# Tuning a nanobody against an enoyl-CoA hydratase/isomerase family protein

The target, from Alphaproteobacteria: MADTLRSHGRVGLLIEGAVATVTFDRPEARNAITFEMYRQLGDICDTLEATPGLRAIVFRGKGGAFVAGTDISEFTAFEGGQDGLAYEDKIAATIARVEALPAPTLAVIEGAAMGGGLVITTACDLRIVTPEARFGVPIARTVGNCLSQANVARLVRAFGVGPTKTMLLLSQALDGETAYRLGFASACVSPEALEEEVSRTLDRLCKAAPLTIAACCEMVAKLEPETPDDAQTVARIYASKDFREGVDAFLSKRKPEWSGT

The starting nanobody: QVQLQESGGGLVQAGGSLRLSCAAAGRISSNYLIGWFRQAPGKEREFVGTMLLRTGTTYYADSVKGRFIISRDNAKNTVYLQMNSLKPEDTAVYYCAARGVSEDPEYDEDYWGQGTQVTVSS

Predicted starting complex, target first:
């Protein structure tokens, strides 16, 4: 059982006093998330929602990356737009669970935070990054898939429209220094100073008035407008010949040839 | 780092069978695709088939479906290509390749073996 589950990756949970740490644990794949890992993250959210007395929840990756996106091999089983809709709905629901956790969340980001990994960091309340961290959504260059409307909205809130379009349209990544300058991260520190900065941040959260922290997070979240319906767009992209080409090119180790259809 | 070594090539009569091996040196894990490719003289390298190591799922080029079977031995860290009902047009240098599964294109970890010759005589 344990060895079989490790082949699909793991999301770990450790609770020490008032602090929970969620660890993406598939370092050999730079923590690229499988559907099993998304399911485990949902189960962890259930546990955290049922755990009284938490003051902070930390998200981080093992092995020097945060999360290098969704495992592309998961898309090989998709047969049409309905599979894409189901996928995007499930991911959006899981991300919303992270966003609604009952204690302030801190993402600690080393290395790659790509695609769904980047979206997880935007769902957290606070972020600490290293200068070499990388943030991007290279979907137009890689698989030819899309994001849900909710996740596009999270990117715009986190980075602004301009940097979001740079990441989505040009498949360019932002580094940790840039993410800090944009206000996305509260701190950008060297790898050597990272654990001290994390400890300082957790200490401040643990000593703060918890009802005030929760109210602040709730009031910020209530500024979000209603998300427009995305079902037709999501289904169209995942039913496209280009999405099939992206998956086929991945399987065949070749560069995709986009047709626009 | 992953290093791949093909073996098992040789001369075989049309209609015969041959099994190629792709042995991995270093850490190969369930987090890779292992693909087989071939290149005949004067032609472009072409896709033969691939296995998703995490799930065991296989995909084949139409030209080899039903004749070629990819399998693996996890204990030996080896992937096999069983080639049955061989035809002279299957003559080529056969390569195995590994590809990572992450969405980060800057960390495209593609690895190729050196190739092994398969010759099918009429």
């Amino acid at each position: 059982m344990a060895d079989t589950l490790r082949s699909h990756g793991r999301v770990g949970l450790l609770i020490e006093g008032a602090v929970a740490t969620v660890t993406f644990d598939r370092p050999e794949a730079r923590n690229a998330i499988t559907f099993e890992m998304y399911r485990q993250l949902g189960d962890i959210c259930d546990t955290l929602e049922a755990t009284p007395g938490l003051r902070a929840i930390v998200f981080r990756g093992k092995g020097g990356a945060f999360v290098a996106g969704t495992d592309i091999s998961e898309f090989t089983a998709f047969e049409g737009g309905q599979d894409g809709l189901a996928y995007e709905d499930k991911i959006a629901a899981t991300i919303a669970r992270v966003e609604a956790l009952p204690a302030p969340t801190l993402a600690v980001i080393e290395g790659a935070a790509m695609g769904g990994g980047l979206v997880i960091t935007t769902a957290c309340d606070l972020r600490i990054v290293t200068p070499e961290a990388r943030f991007g959504v290279p979907i137009a260059r890689t698989v030819g898939n899309c994001l849900s409307q909710a996740n596009v909205a999270r990117l715009v809130r986190a980075f602004g429209v301009g940097p979001t379009k740079t990441m989505l349209l040009l498949s360019q990544a932002l580094d940790g220094e840039t993410a800090y300058r944009l206000g996305f991260a509260s701190a950008c520190v060297s790898p050597e100073a990272l654990e001290e900065e994390v400890s300082r941040t957790l200490d401040r959260l643990c000593k703060a008035a918890p009802l005030t922290i929760a109210a602040c997070c709730e009031m910020v979240a209530k500024l979000e407008p209603e998300t427009p319906d995305d079902a037709q767009t999501v289904a169209r992209i995942y039913a496209s010949k280009d999405f099939r080409e992206g998956v086929d090119a991945f399987l065949s180790k070749r560069k995709p040839e986009w047709s626009g259809t | 780092q992953v290093q791949l070594q093909e073996s098992g090539g040789g001369l075989v009569q049309a209609g015969g069978s041959l099994r190629l091996s792709c042995a991995a040196a270093g850490r190969i894990s369930s987090n890779y695709l292992i693909g087989w490719f071939r290149q005949a003289p004067g032609k472009e390298r072409e896709f033969v088939g691939t296995m998703l190591l995490r799930t065991g799922t296989t995909y084949y080029a139409d030209s080899v479906k039903g004749r070629f079977i990819i399998s693996r031995d996890n204990a030996k860290n080896t992937v096999y290509l069983q080639m049955n009902s061989l035809k002279p047009e299957d003559t080529a240098v056969y390569y195995c390749a590994a590809r990572g599964v992450s969405e980060d294109p800057e960390y495209d970890e593609d690895y190729w073996g050196q190739g092994t010759q398969v010759t099918v005589s009429s």

The site combined loops and short helical stretches of the target. Its Phe250, Leu251 and Lys253 met the binder's framework and CDRs, its acidic Asp71 and Glu74 faced CDR2, and its basic Arg30, Arg134 and Arg141 lay along CDR3. Both chains are numbered sequentially, without an antibody scheme. All structures and binding outcomes here came from prediction, and none was measured in an assay.

## Trial 1: S30T + L33K

Carrying S30T + L33K, the binder formed a far weaker predicted interaction than the starting design, which remained the working design. In CDR1, Ser30 had hydrogen-bonded to the backbone of target Ser7, and Leu33 had rested against target Phe250 and Leu251. The variant could not be placed reliably. Pushing a charged lysine into that greasy patch was the likelier problem, though the swaps were not separated.

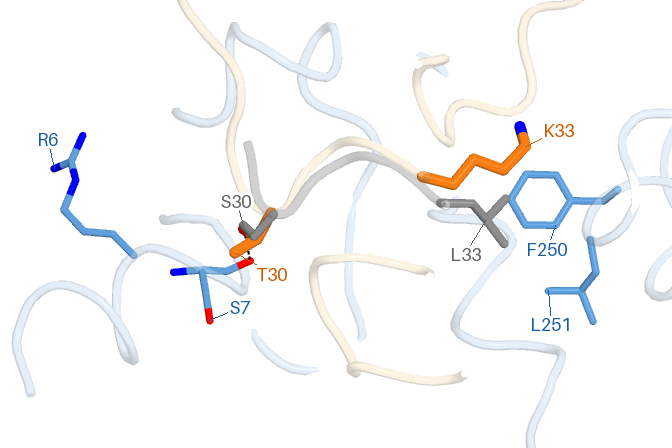
S30T + L33K near target Ser7, Phe250 and Leu251, with old side chains gray, new ones orange and target residues blue. Here and below, any dashes link polar atoms that lie close in one sampled model; the text follows the consensus of the predictions, so the two can differ.

## Trial 2: L33I + T50M + S102T

L33I + T50M + S102T rendered the binder much less potent in the prediction, and the swaps were dropped. Leu33 and CDR2's Thr50 had both touched target Leu251, while CDR3's Ser102 had only grazed the target around Ala29 and Ala68. Added branching or bulk may have spoiled the fit, but with no trustworthy pose the cause stayed open.

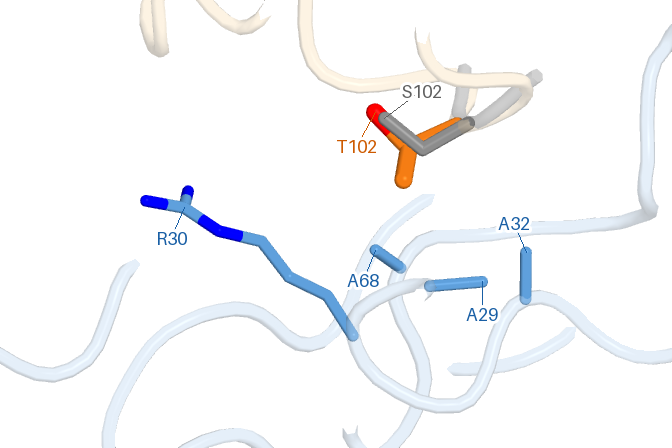
S102T beside target Ala29, Arg30, Ala32 and Ala68.

## Trial 3: V101T + E109D

Of the working design and the V101T + E109D variant, the better predicted binder was the variant, which took over. In CDR3, Thr101 kept valine's backbone hydrogen bond with target Ile72 and its packing on target Phe250, and added a hydrogen bond to target Asp71. Threonine has nearly valine's shape but offers a hydroxyl, which suits a neighboring carboxylate.

Position 109 only brushed target Arg30 before and after, so V101T was the more plausible contributor. The binder's Ser30 and Ser102 also gained hydrogen bonds, to target Arg26 and the Ala68 backbone respectively.

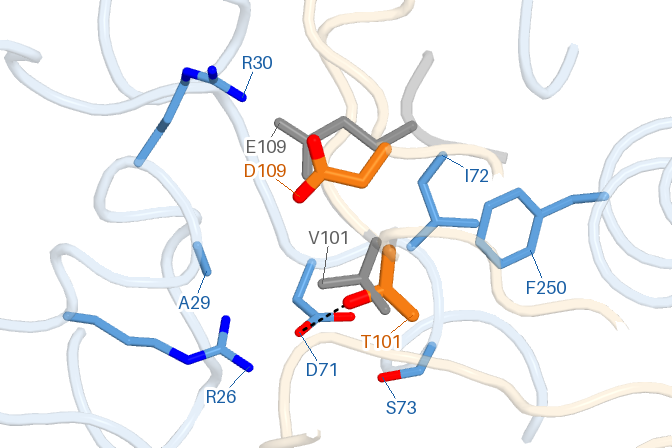
V101T + E109D with target Arg30, Asp71, Ile72 and Phe250.

## Trial 4: S30A + R99G

With S30A + R99G, the binder's predicted hold loosened drastically, and neither swap was kept. Ser30 had hydrogen-bonded to target Ser7 and Arg26. CDR3's Arg99 had bonded to the target's Phe250 backbone and lain against Phe250 and Lys253. No dependable pose emerged, and either the lost hydroxyl or the lost bulk could have been responsible.

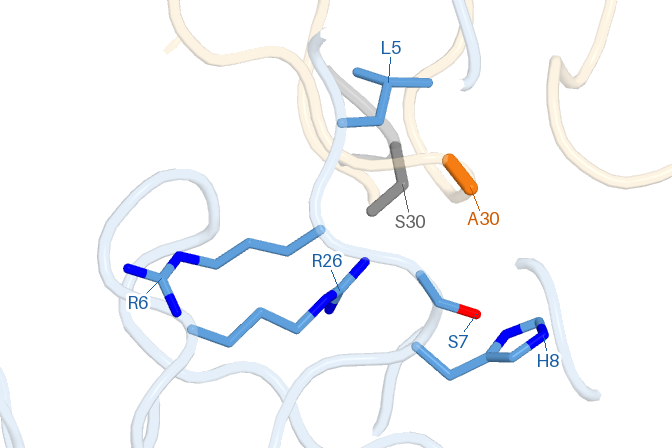
S30A near target Ser7, His8 and Arg26.

## Trial 5: I28T + R99W + P105D

Introducing I28T + R99W + P105D strengthened predicted binding, and all three swaps were carried forward. CDR1 position 28 made no consistent contact in either form. Trp99 preserved the hydrogen bond to the target's Phe250 backbone and the packing on Lys253, without putting a positive charge beside that lysine. In CDR3, Pro105 had touched target Pro138 and Thr142, whereas Asp105 kept Thr142 and formed a salt bridge with target Arg141.

Both CDR3 swaps plausibly improved the charge match, though neither was tested alone. Nearby contacts shifted too, with the binder's Leu52 leaving target Thr76.

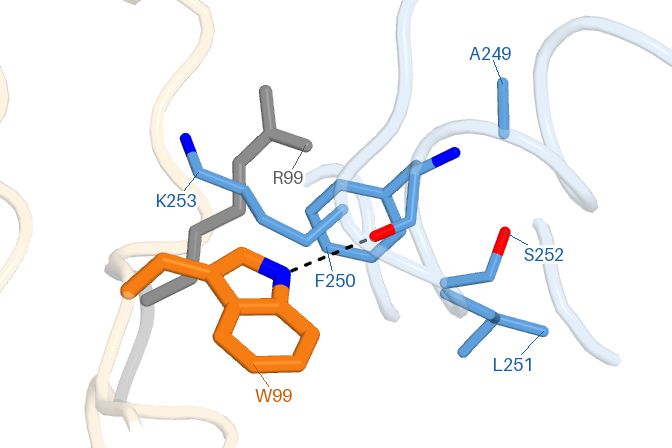
R99W alongside target Phe250, Leu251 and Lys253.

## Trial 6: L52I

Carrying L52I, the binder formed a stronger predicted interaction and became the working design. In CDR2, Leu52 had by then touched only target Ser73. Ile52 also reached target Thr76 and Leu251, and the binder's Leu33 regained Leu251. This single swap left size and hydrophobicity alone, so moving the branch point probably filled the space better.

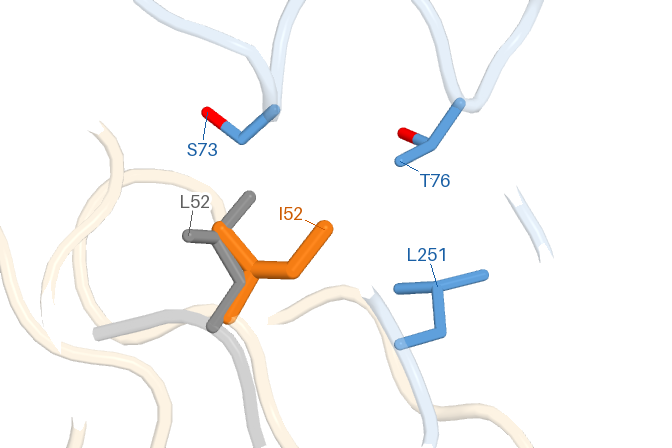
L52I among target Ser73, Thr76 and Leu251.

## Trial 7: R54G

R54G rendered the binder far less potent in the model and was discarded. CDR2's Arg54 had formed salt bridges with target Asp71 and Glu74, hydrogen-bonded to His8 and Ser73, and leaned on Thr34. Glycine retained only a glancing contact with target His8. That network evidently outweighed any repulsion between Arg54 and the nearby target Arg26, and new contacts elsewhere did not compensate.

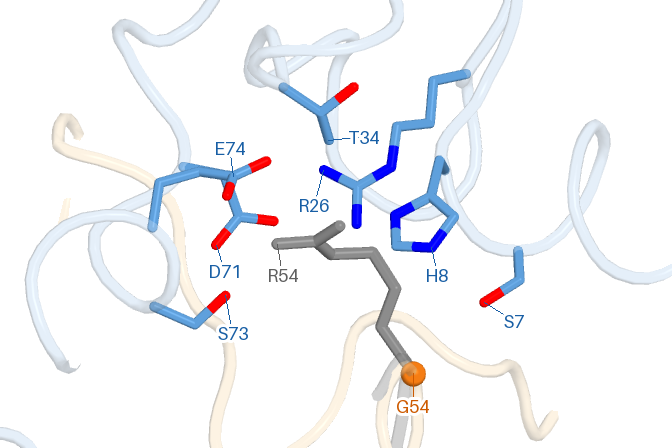
R54G facing target His8, Asp71, Ser73 and Glu74.

## Trial 8: Y59V + W99E + E103D

Between the working design and the Y59V + W99E + E103D variant, the working design was by far the better predicted binder, and it stayed. CDR2's Tyr59 had hydrogen-bonded to target Thr76 and covered Leu251. Trp99 had engaged target Phe250 and Lys253, and CDR3's Glu103 had bonded to the target backbone at Ala68 and Thr70. All three replacements were smaller and may have fallen short of these partners, but the pose was too uncertain to tell.

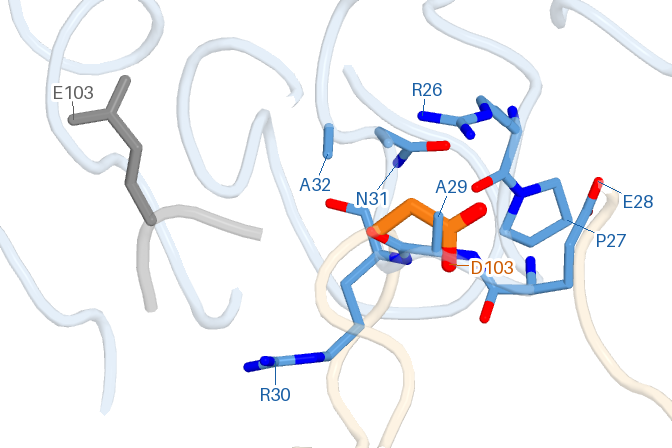
E103D, with the variant laid onto the earlier design's pose, near target Arg26 through Ala32.

## Trial 9: S30D + D105Y + Y107G

With S30D + D105Y + Y107G, the predicted hold loosened, so the working design stood. Asp30 traded the bond to target Ser7 for a salt bridge with target Arg26, but sat near the like-charged Glu28. Tyr105 abandoned target Arg141 for Lys253. CDR3's Gly107 lost tyrosine's packing on target Arg134 and made a backbone hydrogen bond to target Arg30. The binder's Arg54 also let go of target His8. The new contacts apparently did not repay these losses.

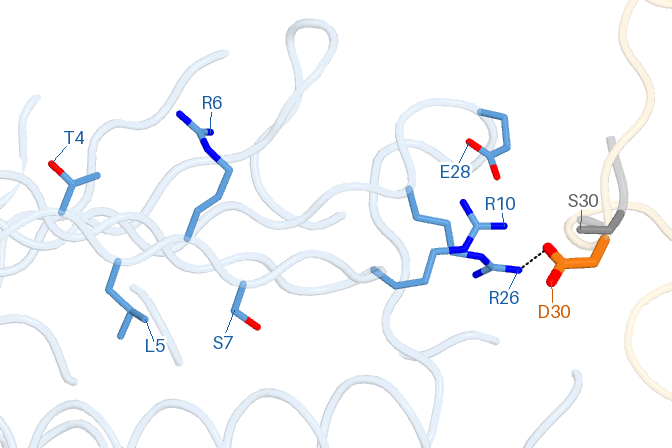
S30D near target Ser7, Arg26 and Glu28.

## Trial 10: S30T + Y107N

Introducing S30T + Y107N left predicted binding about as it was, and the pair was not adopted. Thr30 reproduced serine's hydrogen bond and packing with target Ser7, and Asn107 still touched target Arg134, so the aromatic ring seemed dispensable. The tolerance of Thr30 here also pointed to L33K as the trouble in trial 1.

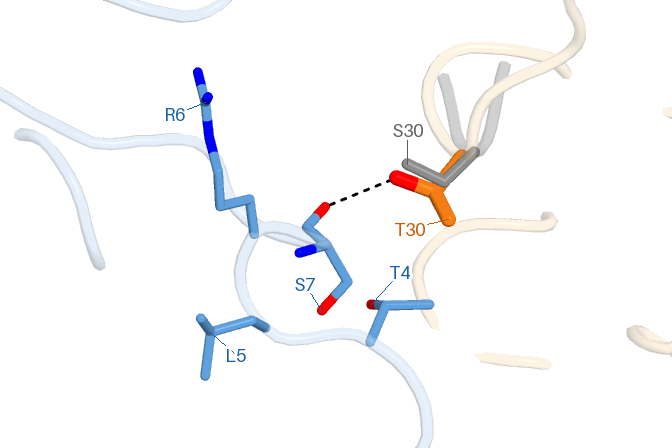
S30T beside target Arg6 and Ser7.

## Trial 11: R54Q + Y107Q

Carrying R54Q + Y107Q, the binder formed a weaker predicted interaction, and the swaps were set aside. Gln107 kept the contact with target Arg134. Gln54 touched target His8 and hydrogen-bonded to Glu74, but a neutral amide could not replace arginine's salt bridges, the likely source of the decline. The binder's Ser30 also lost its bond to target Ser7.

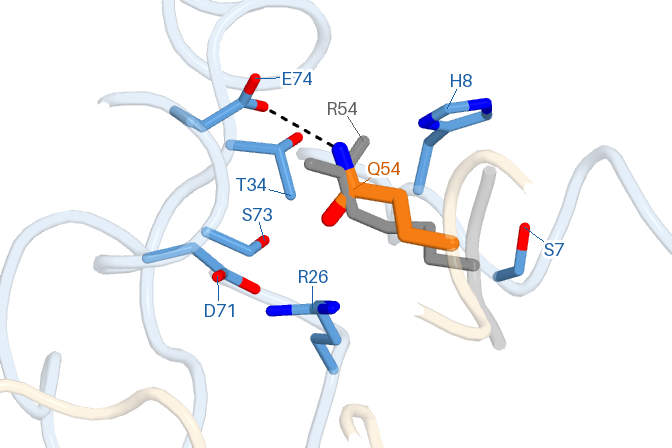
R54Q facing target His8, Asp71 and Glu74.

## Trial 12: R54Y + E106V + Y107F

R54Y + E106V + Y107F rendered the binder much less potent as modelled, and none was retained. Tyr54 lay against target Ser7 and His8, leaving Asp71 and Glu74 without their binder counter-charge. In CDR3, Val106 gave up glutamate's salt bridge with target Arg141 and simply packed around Pro138, Arg141 and Thr142. Phe107 moved from target Arg134 to Met114. Nonpolar contact seemed a poor substitute for charge pairing in these regions.

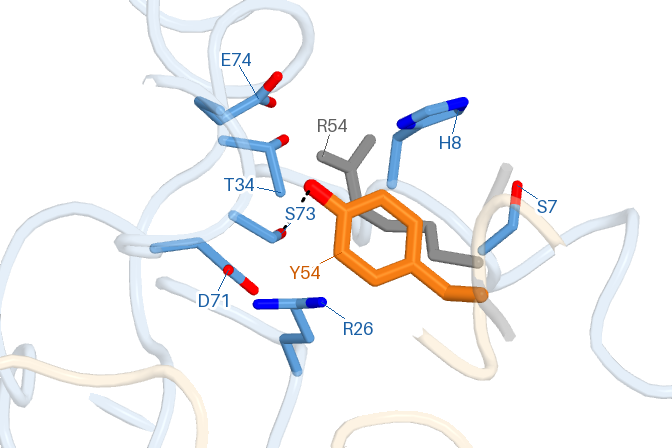
R54Y near target Ser7, His8, Asp71 and Glu74.

## Trial 13: T101P + Y107G

Of the working design and the T101P + Y107G variant, the far better predicted binder was the working design, which was kept. The variant took a different pose, in which neither new residue held a lasting contact. Proline lacks both the hydroxyl that had bonded to target Asp71 and a backbone NH, so it may also have disrupted the main-chain pairing with target Ile72. Gly107 had accompanied a milder decline in trial 9, making proline the stronger suspect.

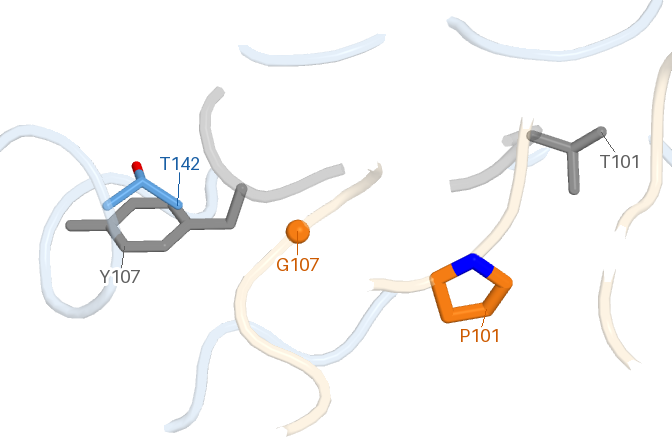
T101P + Y107G, with the old binder laid onto the new pose and target Thr142 drawn.

## Trial 14: S29D

With S29D, the predicted hold was essentially unchanged, and serine was retained. CDR1's Ser29 had touched target Glu28, and Asp29 put a like charge near it. The contacts did not explain why this was tolerated.

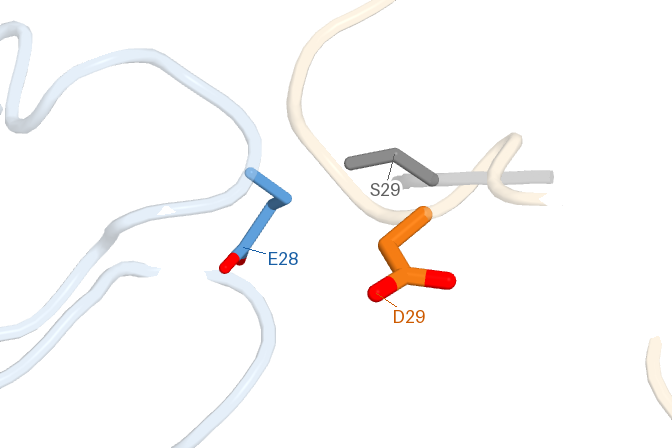
S29D next to target Glu28.

## What this target wants from a binder

The best design came from trial 6 and carried I28T + L52I + R99W + V101T + P105D + E109D. It was predicted to bind far better than the start, with a confidently modelled interface.

Its sequence: QVQLQESGGGLVQAGGSLRLSCAAAGRTSSNYLIGWFRQAPGKEREFVGTMILRTGTTYYADSVKGRFIISRDNAKNTVYLQMNSLKPEDTAVYYCAAWGTSEDDEYDDDYWGQGTQVTVSS

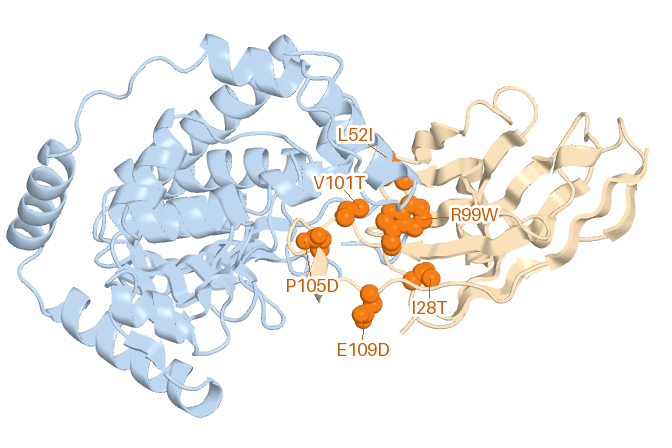
The final complex, with the target pale blue, the binder pale orange and side chains that differ from the start as orange spheres.

The clearest preferences in the predictions came from single swaps in the binder's CDR2: arginine at 54, against target Asp71 and Glu74, and isoleucine over leucine at 52. Combined swaps gave softer evidence for the rest. Around target Phe250, Leu251 and Lys253, the predictions favored Leu33, Tyr59 and a large Trp99. In CDR3 they favored Thr101, bonding to target Asp71 and the Ile72 backbone, and an acidic stretch facing the target's arginines, including Asp105 and Glu106 at Arg141. Binder position 30 accepted serine or threonine against target Ser7, while 29 and 107 allowed some variation.

The changes to avoid, on these predictions, were removing the charge at 54 and, less certainly, putting lysine at 33, proline at 101 or a smaller residue at 99, or giving up the salt bridges to target Arg141.